# An antibody Fv against a basic helical face of an AraC/XylS-type domain

Binding a helical surface crowded with lysine and arginine is a problem of desolvation. Those long, mobile side chains are comfortable in water, and a partner must replace the water it strips away while also covering the nonpolar groups between them. Here that surface belonged to an HTH araC/xylS-type domain-containing protein from the Bacteroidota/Chlorobiota group. All structures and outcomes below were computed, and none was tested at the bench.

Target sequence: MTIYQAEINRIKRNCYSNKSRINTVVEARRSIEHSFDKALTLNLLSHHCFTSKYHLLRLFKRYYGQTPTQYLTEKRISIAKELLTNGYNVTDTCYEIGIESPSSFSTLFKMHTGVTPSQ

Starting Fv: VH: DVQLQESGPSLVKPSQTLSLTCSVTGDSITSDYWSWIRKFPGNRLEYMGYVIDPSSSNYNPSLKSRISITRDTSKNQYYLDLNSVTTEDTATYYCANLTLEYWGQGTLVTVSA VL: DIVLTQSPATLSVTPGNSVSLSCRASQSIEDDLHWYQQKSHESPRLLIKYADELESGIPSRFRGRGRGTRFRLSINSVETEDFGMYFCQQEYSEISTFGGGTKLEIK

Folding the sequences together gives this model.
């Protein structure tokens, strides 16, 4: 049994009566993982998961330790680091991770990594 | 580290609007969601409401249409406006994130003629 | 509205003894109940989330339990820094509510 499997089983045992809540959060996470390069908004995530923004925010933070926005940002930055290492320029990297503004990307990247994308 | 600081008047006259500002430092205001809470004399806590984004806020029904919570992402601040105050609105006001993990230090607002 | 009723209103204890505080909900809130401590002139401090999950940095002498409508906060071997107000809070509804508080004071 992997550490992942043990943690998932623990969550299920502790939250058995909340099965539909767990499914909602899993679907939101999957949407972020598969569509991080698109214009994902809290409106779209909450609509896709058939839940209110409030409900989604609290559940996601409970089970993943961060807001959906924080999770999406970390995913995008992780991918951006890989692309820049593989020779993508800043503009192409922005396009690939779904951030419309290179200046917004540079600020966000520096906030999360400590350096600008061109470094 | 996320830090929250309330600012605004400490004395407001009855029938006026109480306006408070919460300044957020250490993170972007768009990476979390934000609440106002107040504590009355006698140690009763009341959750006032929250703001998620410009189109999404929710308020305690006891405050009805008197309350507005808004944010300004360019200033990294969010605001409380409470209309038509009475002496019963005298309380210490706190800003906090949605899940109440981070709190400001609180600001006492007295409503008195 | 979900009403949280805390008892007792005041609890006097000699340091070193153990205490238990009660919070009762007017309807089932599953485990969506949290405990806060507030000392004079300080902001509330999260102690326990989701009925029994100890917040990081909180001493292990604090313990929460409960589910549904009945919840308790236990403090084993009370220390002098533990005196102050204790509040329960529910997150089951979109507009959260707090209990009336229990004052923990030196006997």
């Amino acid at each position: 049994m992997t550490i992942y499997q043990a943690e998932i089983n623990r969550i299920k045992r502790n939250c058995y009566s909340n099965k539909s809540r767990i499914n909602t959060v899993v679907e939101a996470r999957r949407s972020i993982e598969h569509s991080f390069d698109k214009a994902l908004t809290l409106n779209l995530l909450s609509h896709h998961c058939f839940t209110s923004k409030y409900h989604l925010l609290r559940l996601f933070k409970r089970y993943y330790g961060q807001t959906p926005t924080q999770y999406l940002t970390e995913k995008r930055i992780s991918i951006a680091k890989e692309l820049l290492t593989n020779g993508y320029n800043v503009t192409d990297t922005c396009y690939e991770i779904g951030i419309e503004s290179p200046s917004s990307f540079s600020t966000l990247f520096k906030m999360h990594t400590g350096v600008t994308p061109s470094q | 580290d996320v830090q929250l600081q309330e600012s605004g008047p400490s004395l407001v006259k009855p029938s006026q609007t109480l306006s408070l500002t919460c300044s957020v430092t250490g993170d972007s205001i768009t990476s979390d969601y934000w609440s106002w809470i107040r504590k009355f004399p006698g140690n009763r806590l009341e959750y006032m409401g929250y703001v998620i984004d410009p189109s999404s806020s929710n308020y305690n029904p006891s405050l009805k249409s008197r309350i507005s919570i808004t944010r300004d992402t360019s200033k990294n601040q969010y605001y409380l406006d409470l209309n038509s105050v009475t002496t019963e609105d005298t309380a210490t006001y706190y800003c906090a994130n949605l899940t109440l993990e981070y709190w400001g230090q609180g600001t006492l607002v007295t409503v008195s003629a | 509205d979900i009403v949280l009723t805390q008892s007792p209103a005041t609890l006097s204890v000699t340091p070193g003894n153990s205490v238990s505080l009660s919070c009762r909900a007017s309807q089932s809130i599953e485990d969506d109940l949290h405990w806060y401590q507030q000392k004079s002139h300080e902001s509330p401090r999260l102690l326990i989330k989701y009925a029994d999950e100890l917040e990081s940095g909180i001493p292990s002498r604090f313990r929460g339990r409960g589910r549904g409508t009945r919840f308790r906060l236990s403090i084993n071997s009370v220390e002098t820094e533990d005196f102050g107000m204790y509040f329960c809070q529910q997150e089951y509804s979109e507009i959260s509510t707090f209990g009336g508080g229990t004052k923990l004071e030196i006997k």

Numbering runs sequentially along each chain. Antibody residues are marked heavy or light, and the rest belong to the target.

Initially, heavy Asp53 paired with Lys53, and heavy Asp32 and Glu101 with Lys61. Light Glu30, Glu91 and Asp31 met Arg21, Arg58 and Arg62, respectively. Among these charges, heavy Tyr50, Ile52 and Leu98 covered Tyr54 and Leu57. Each round was compared with the template, the best design up to that point.

## The heavy loops and their light-chain neighbors

Round 1 changed heavy Asp32 to Ile, heavy Tyr50 to Phe and heavy Thr99 to Arg, and the predicted effect was strongly negative. No reliable pose emerged. Removing a partner of Lys61 while placing a cation near Arg58 and Lys61 plausibly spoiled the charge match.

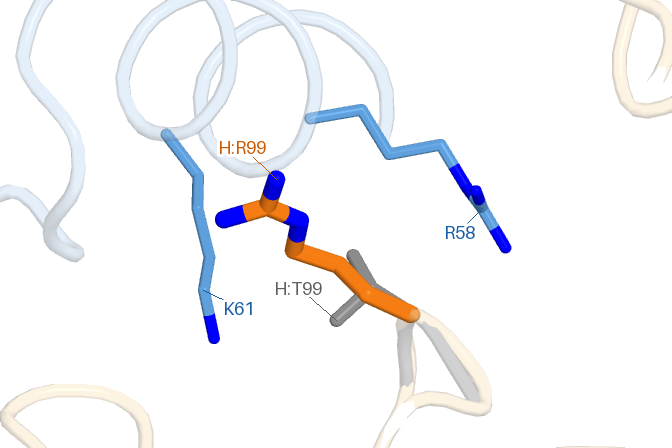
Heavy Thr99 to Arg, overlaid on the template pose near Arg58 and Lys61, with the old side chain gray, the new one orange and target residues blue. The close-ups each come from a single predicted structure, whose polar contacts are dashed; the text goes by what most predictions agree on, which may be fewer bonds.

In round 2, heavy Asp32 to Ser, heavy Tyr33 to Ile, heavy Ser55 to Gly and light Glu53 to Phe came out behind in the prediction. The complex was too uncertain to read. A carboxylate at Lys61 was again missing, as was the heavy Tyr33 ring that had touched Leu42, Leu57 and Thr67 and hydrogen-bonded to Thr69.

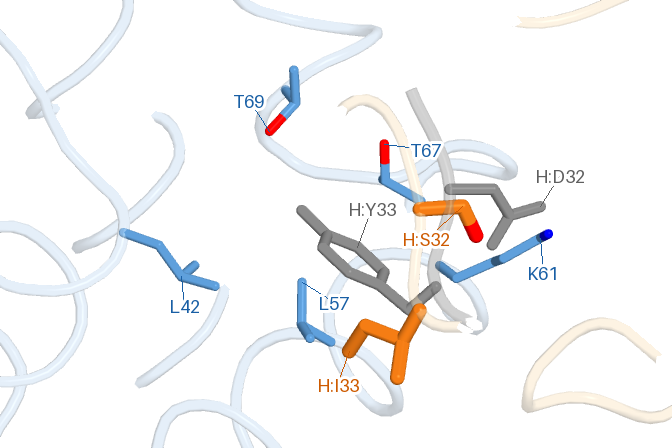
Heavy Tyr33 to Ile and heavy Asp32 to Ser, overlaid on the template pose beside Leu42, Leu57, Lys61, Thr67 and Thr69.

Round 3 combined heavy Ser31 to Val, heavy Tyr50 to Pro, light Glu30 to Tyr and light Glu53 to Asp, and was computed to be unfavorable. The Fv found no clear placement. Proline removed a ring from Tyr54 and might have distorted the backbone, while tyrosine could not replace the salt bridge to Arg21.

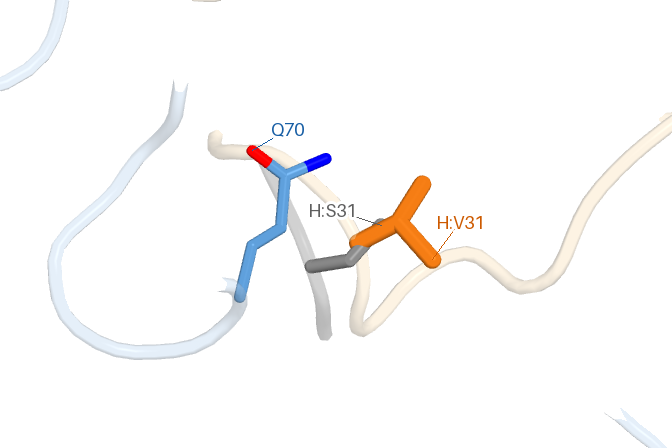
Heavy Ser31 to Val beside Gln70.

Heavy Ser31 to Asn, heavy Tyr33 to His, heavy Leu98 to Glu and light Glu30 to Trp put round 4 far behind in the prediction. With no dependable pose, I could only suspect the charge introduced where leucine had covered Tyr54 and Leu57, or the lost acid at Arg21.

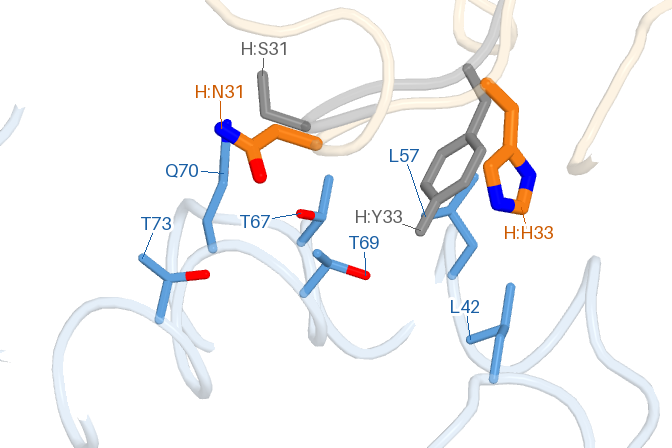
Heavy Tyr33 to His and heavy Ser31 to Asn near Leu42, Leu57, Thr67, Thr69 and Gln70.

## The carboxylates facing Lys53 and the arginines

Round 5 brought heavy Ser56 to Asp, light Asp31 to Glu and light Glu91 to Asp, and the predicted effect was positive. At heavy 56, a hydrogen bond to Lys53 became a salt bridge. The longer light Glu31 reached Arg21 as well as Arg62, while the shorter light Asp91 kept its bridge to Arg58 and added backbone hydrogen bonds with Tyr54 and Arg58. Better matching of reach to charge seemed the likely reason, though no mutation was tested alone. All three entered the template.

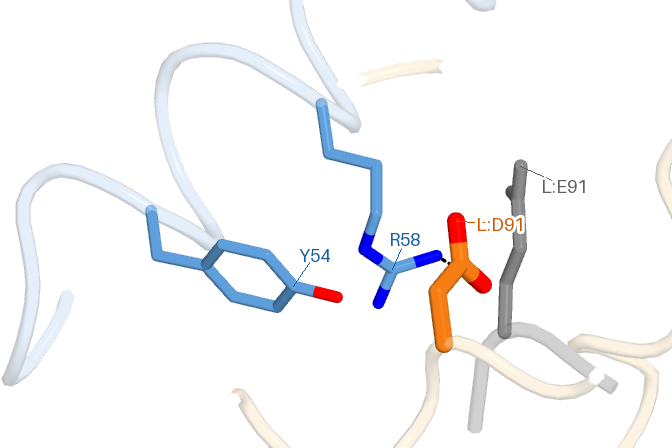
Light Glu91 to Asp beside Tyr54 and Arg58.

Light Tyr50 to Gln and light Asp91 to His, in round 6, were computed to be strongly unfavorable. The docking became uncertain, perhaps because Arg62 lost the ring it had rested against and Arg58 lost a countercharge.

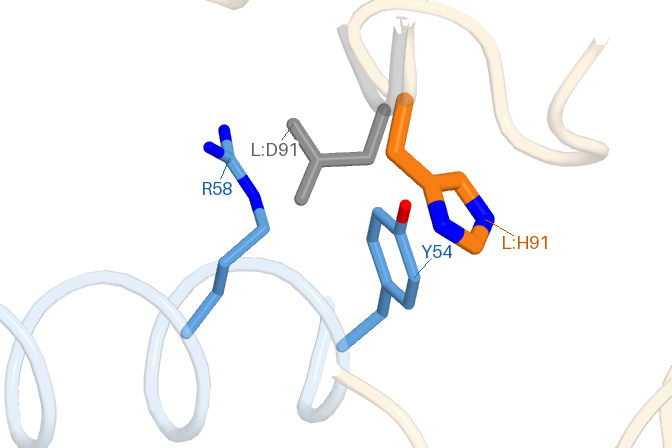
Light Asp91 to His, overlaid on the template pose beside Tyr54 and Arg58.

Round 7 introduced heavy Tyr50 to Trp, heavy Glu101 to Gln, light Glu31 to Phe and light Tyr50 to Glu, and fell far behind in the prediction. No convincing complex formed. The acids serving Lys61, Arg21 and Arg62 at heavy 101 and light 31 were gone, and a new one at light 50 evidently did not rescue the set.

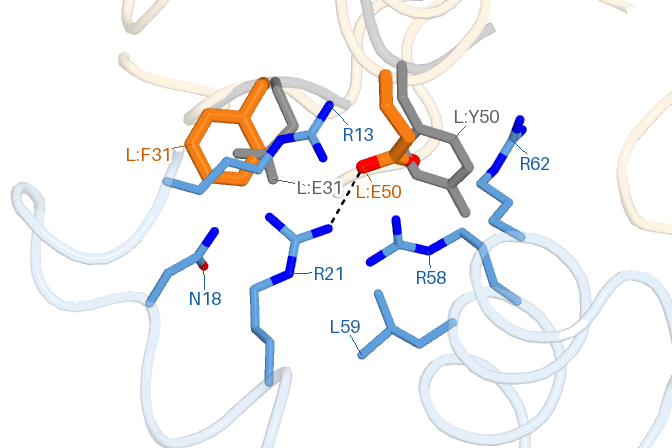
Light Tyr50 to Glu and light Glu31 to Phe near Arg21, Arg58 and Arg62.

For round 8, heavy Tyr33 to Arg, heavy Asn97 to Asp and light Tyr50 to Arg, the predicted effect was strongly negative. The pose was unresolved, but repulsion was a reasonable guess, since arginines replaced rings that had lain against Lys53 and Arg62.

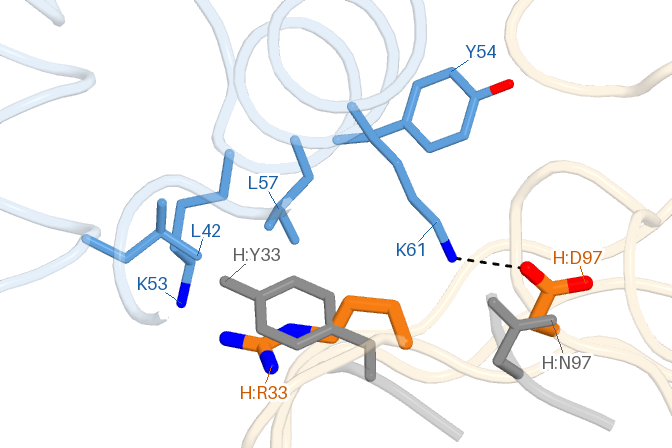
Heavy Tyr33 to Arg and heavy Asn97 to Asp near Leu42, Lys53, Leu57 and Lys61.

Round 9, heavy Thr99 to Ile with light Asp32 to Glu, was computed to be unfavorable. Threonine had packed against Arg58 and hydrogen-bonded to Lys61, whereas isoleucine only packed against Lys61. Light Glu32 kept the bridge to Arg58 but lost the one to Arg21, and light Asp91 no longer packed against Arg58. Conserving charge apparently did not conserve the geometry.

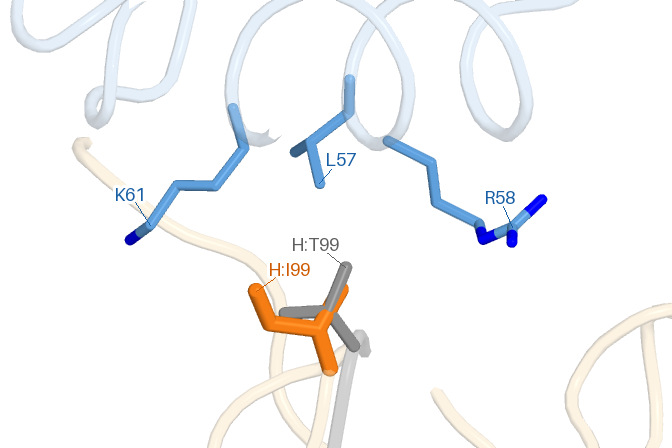
Heavy Thr99 to Ile beside Leu57, Arg58 and Lys61.

Heavy Tyr33 to Val, light Asp32 to Gln and light Glu94 to Ile left round 10 far behind in the prediction, without a trustworthy pose. Glutamine could not supply the charge shared by Arg21 and Arg58, nor isoleucine the side-chain hydrogen bond to Ser52, and either loss may have mattered.

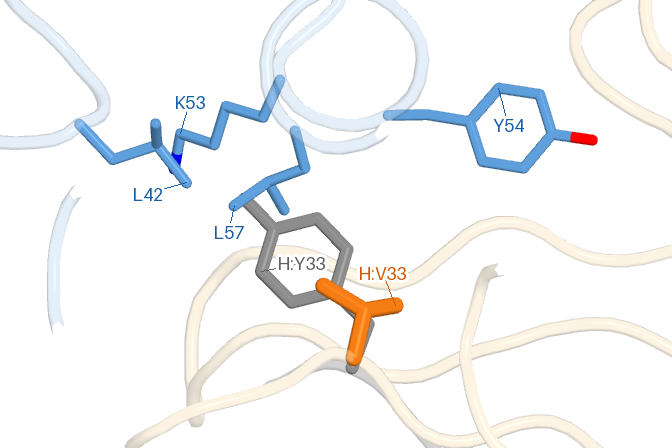
Heavy Tyr33 to Val near Leu42, Lys53, Tyr54 and Leu57.

Round 11 made heavy Asp53 to Phe, heavy Asp56 to Trp, light Asp91 to Ser and light Ser93 to Asn, and was computed to be strongly unfavorable. The model could not place the Fv with confidence. Stripping acids from around both Lys53 and Arg58 probably left those charges poorly compensated.

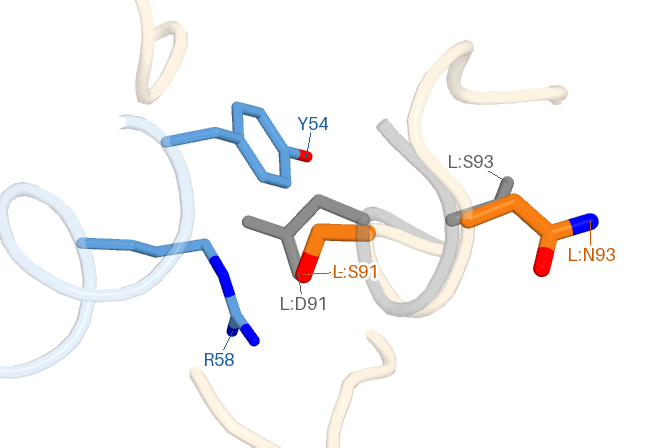
Light Asp91 to Ser and light Ser93 to Asn, overlaid on the template pose beside Tyr54 and Arg58.

## Heavy CDR1 and CDR3

With heavy Thr30 to Ser and heavy Ser31 to Tyr, round 12 came out ahead in the prediction. Heavy 30 only grazed Thr69 before and after. Heavy Tyr31 kept the backbone hydrogen bond to Thr67 and laid its ring on Thr69 and Gln70, although heavy Asp32 lost its packing against Thr67. The added ring surface was the likelier contributor, and both mutations were carried forward.

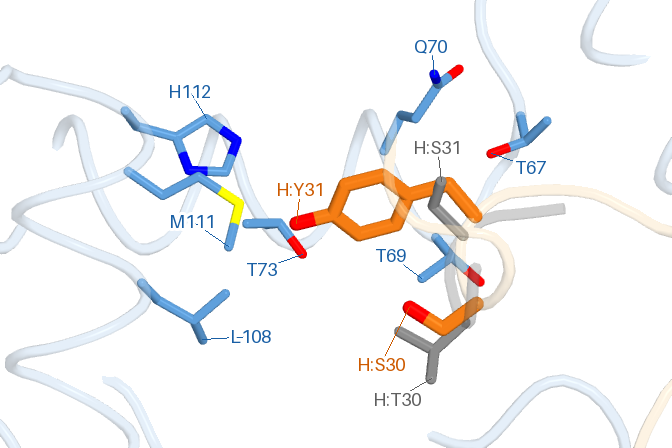
Heavy Ser31 to Tyr and heavy Thr30 to Ser near Thr67, Thr69 and Gln70.

Round 13 paired heavy Thr99 to Val with light Tyr92 to Lys, and the predicted effect was about neutral. Valine traded the hydrogen bond to Lys61 for packing on Arg58, and heavy Leu98 gained contact with Leu57. Lysine, replacing a barely engaged ring, put positive charge near Arg21, and light Glu30 lost a hydrogen bond to Ser17. Gains and losses may have canceled, and the template stood.

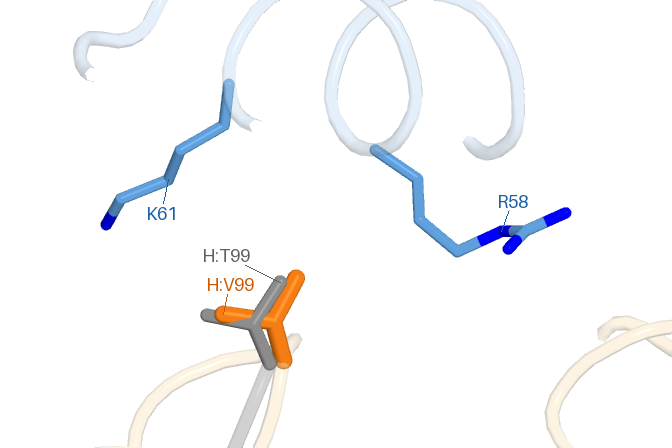
Heavy Thr99 to Val beside Arg58 and Lys61.

Heavy Tyr33 to Asp and heavy Leu98 to Met, in round 14, came out roughly level in the prediction and were not kept. Aspartate retained contact with Leu57 but gave up Leu42 and Lys53, and heavy Asp27 lost a hydrogen bond to Gln70. Methionine covered Leu57 as well as Tyr54, and heavy Ile52 also reached Leu57, suggesting that neighbors could compensate for the missing ring.

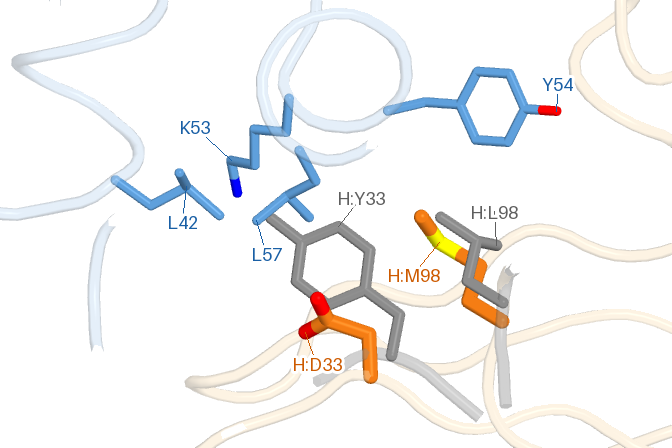
Heavy Tyr33 to Asp and heavy Leu98 to Met near Leu42, Lys53, Tyr54 and Leu57.

Round 15 joined heavy Tyr33 to Gly, heavy Ser57 to Thr, heavy Thr99 to Val and light Tyr92 to Lys, and was computed to be favorable. The valine and lysine behaved as in round 13, which pointed to the other two mutations or to the combination. Heavy 57 made no lasting contact, and glycine scarcely reached Leu57. However, heavy Ile52 gained packing on Tyr54 and Leu57, and heavy Asp32 regained Thr67, while heavy Asp56 lost its bridge to Lys53. I inferred that removing the ring let its neighbors settle closer. All four joined the template.

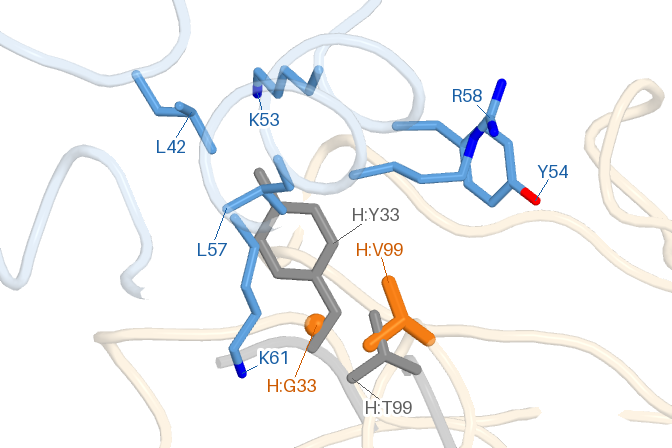
Heavy Tyr33 to Gly and heavy Thr99 to Val near Leu42, Tyr54, Leu57, Arg58 and Lys61.

## The packing around Tyr54, Leu57 and Arg62

In round 16, heavy Tyr50 to His and light Tyr50 to Gly had a negative predicted effect. Histidine still lay against Tyr54, but glycine lost the hydrogen bond to Arg58 and the packing on Arg62, and heavy Glu101 stopped packing against Lys61. New contacts from light Glu31 and Asp91 seemingly did not make up for this.

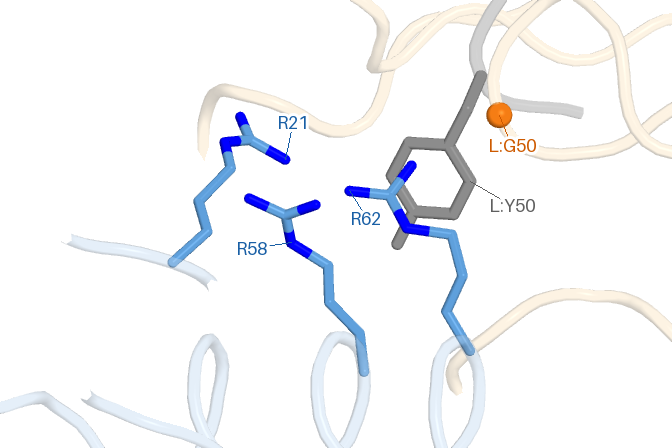
Light Tyr50 to Gly near Arg21, Arg58 and Arg62.

Round 17, heavy Ile52 to Trp with heavy Leu98 to Ile, came out far behind in the prediction. Heavy 52 lost Tyr54, heavy 98 lost Leu57, and heavy Glu101 lost its packing on Lys61, though heavy Asp56 recovered its bridge to Lys53. Both replacements were hydrophobic, so shape was the probable problem.

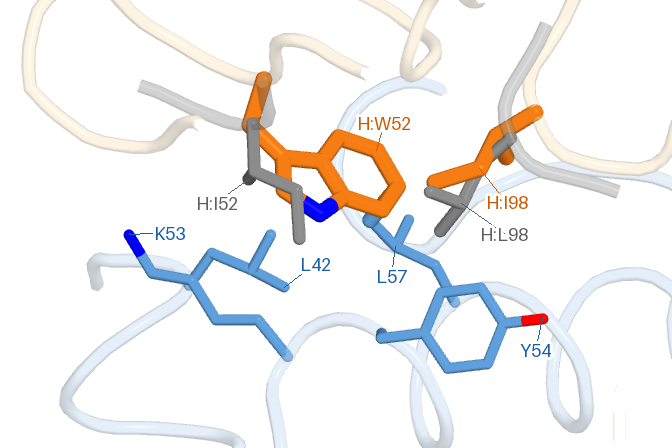
Heavy Ile52 to Trp and heavy Leu98 to Ile near Lys53, Tyr54 and Leu57.

Heavy Tyr50 to Leu, heavy Glu101 to Ile and light Tyr50 to Leu made up round 18, which was computed to be strongly unfavorable. The leucines still touched Tyr54 and Arg62, with the light one also reaching Tyr63, but the hydrogen bond to Arg58 and heavy 101's bridge to Lys61 vanished. The Fv shifted, gaining contacts through heavy Asp56 and Asn58 while loosening heavy CDR1 from Thr67, Thr69 and Gln70. The lost polar contacts may have helped hold its orientation.

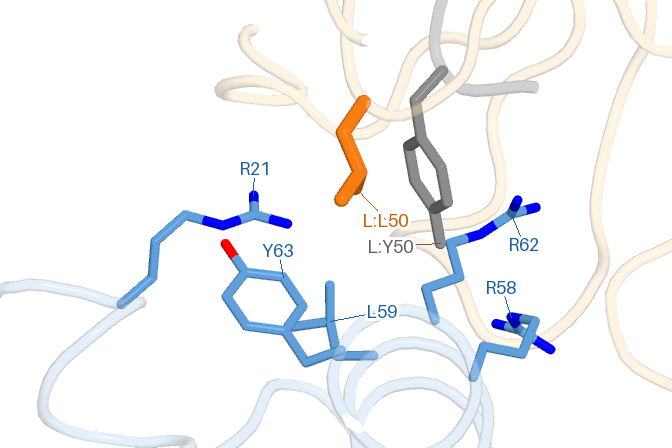
Light Tyr50 to Leu near Arg58, Arg62 and Tyr63.

## The whole interface

The best design was that of round 15, which also carried the mutations of rounds 5 and 12. It came out far ahead of the start in the prediction, with a confidently modelled interface.

Final Fv: VH: DVQLQESGPSLVKPSQTLSLTCSVTGDSISYDGWSWIRKFPGNRLEYMGYVIDPSDTNYNPSLKSRISITRDTSKNQYYLDLNSVTTEDTATYYCANLVLEYWGQGTLVTVSA VL: DIVLTQSPATLSVTPGNSVSLSCRASQSIEEDLHWYQQKSHESPRLLIKYADELESGIPSRFRGRGRGTRFRLSINSVETEDFGMYFCQQDKSEISTFGGGTKLEIK

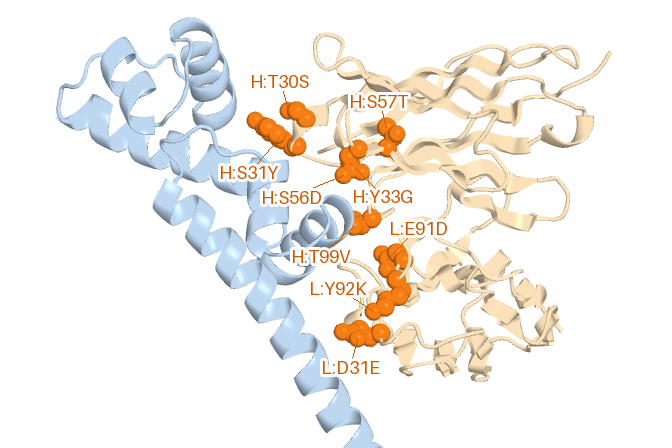
The final complex, with the target pale blue, the Fv pale orange and side chains that differ from the start as orange spheres.

The predictions favored a close-fitting nonpolar center surrounded by carboxylates, although mutations always came in groups and single-position preferences remain inferences. Tyr54 and Leu57 were best served by heavy Tyr50, Ile52 and Leu98, with glycine leaving room at heavy 33. Tyrosine also suited heavy 31, over Thr69 and Gln70, and light 50, against Arg58 and Arg62.

Around that center, the favored acids were heavy Asp53 at Lys53, heavy Asp32 and Glu101 at Lys61, and light Glu30, Glu31, Asp32 and Asp91 across Arg21, Arg58 and Arg62, with light Glu94 at Ser52. The predictions argued against neutralizing these acids, changing their length without regard to reach, crowding the center, or setting arginines against the target's basic residues, though a lysine at light 92 was tolerated.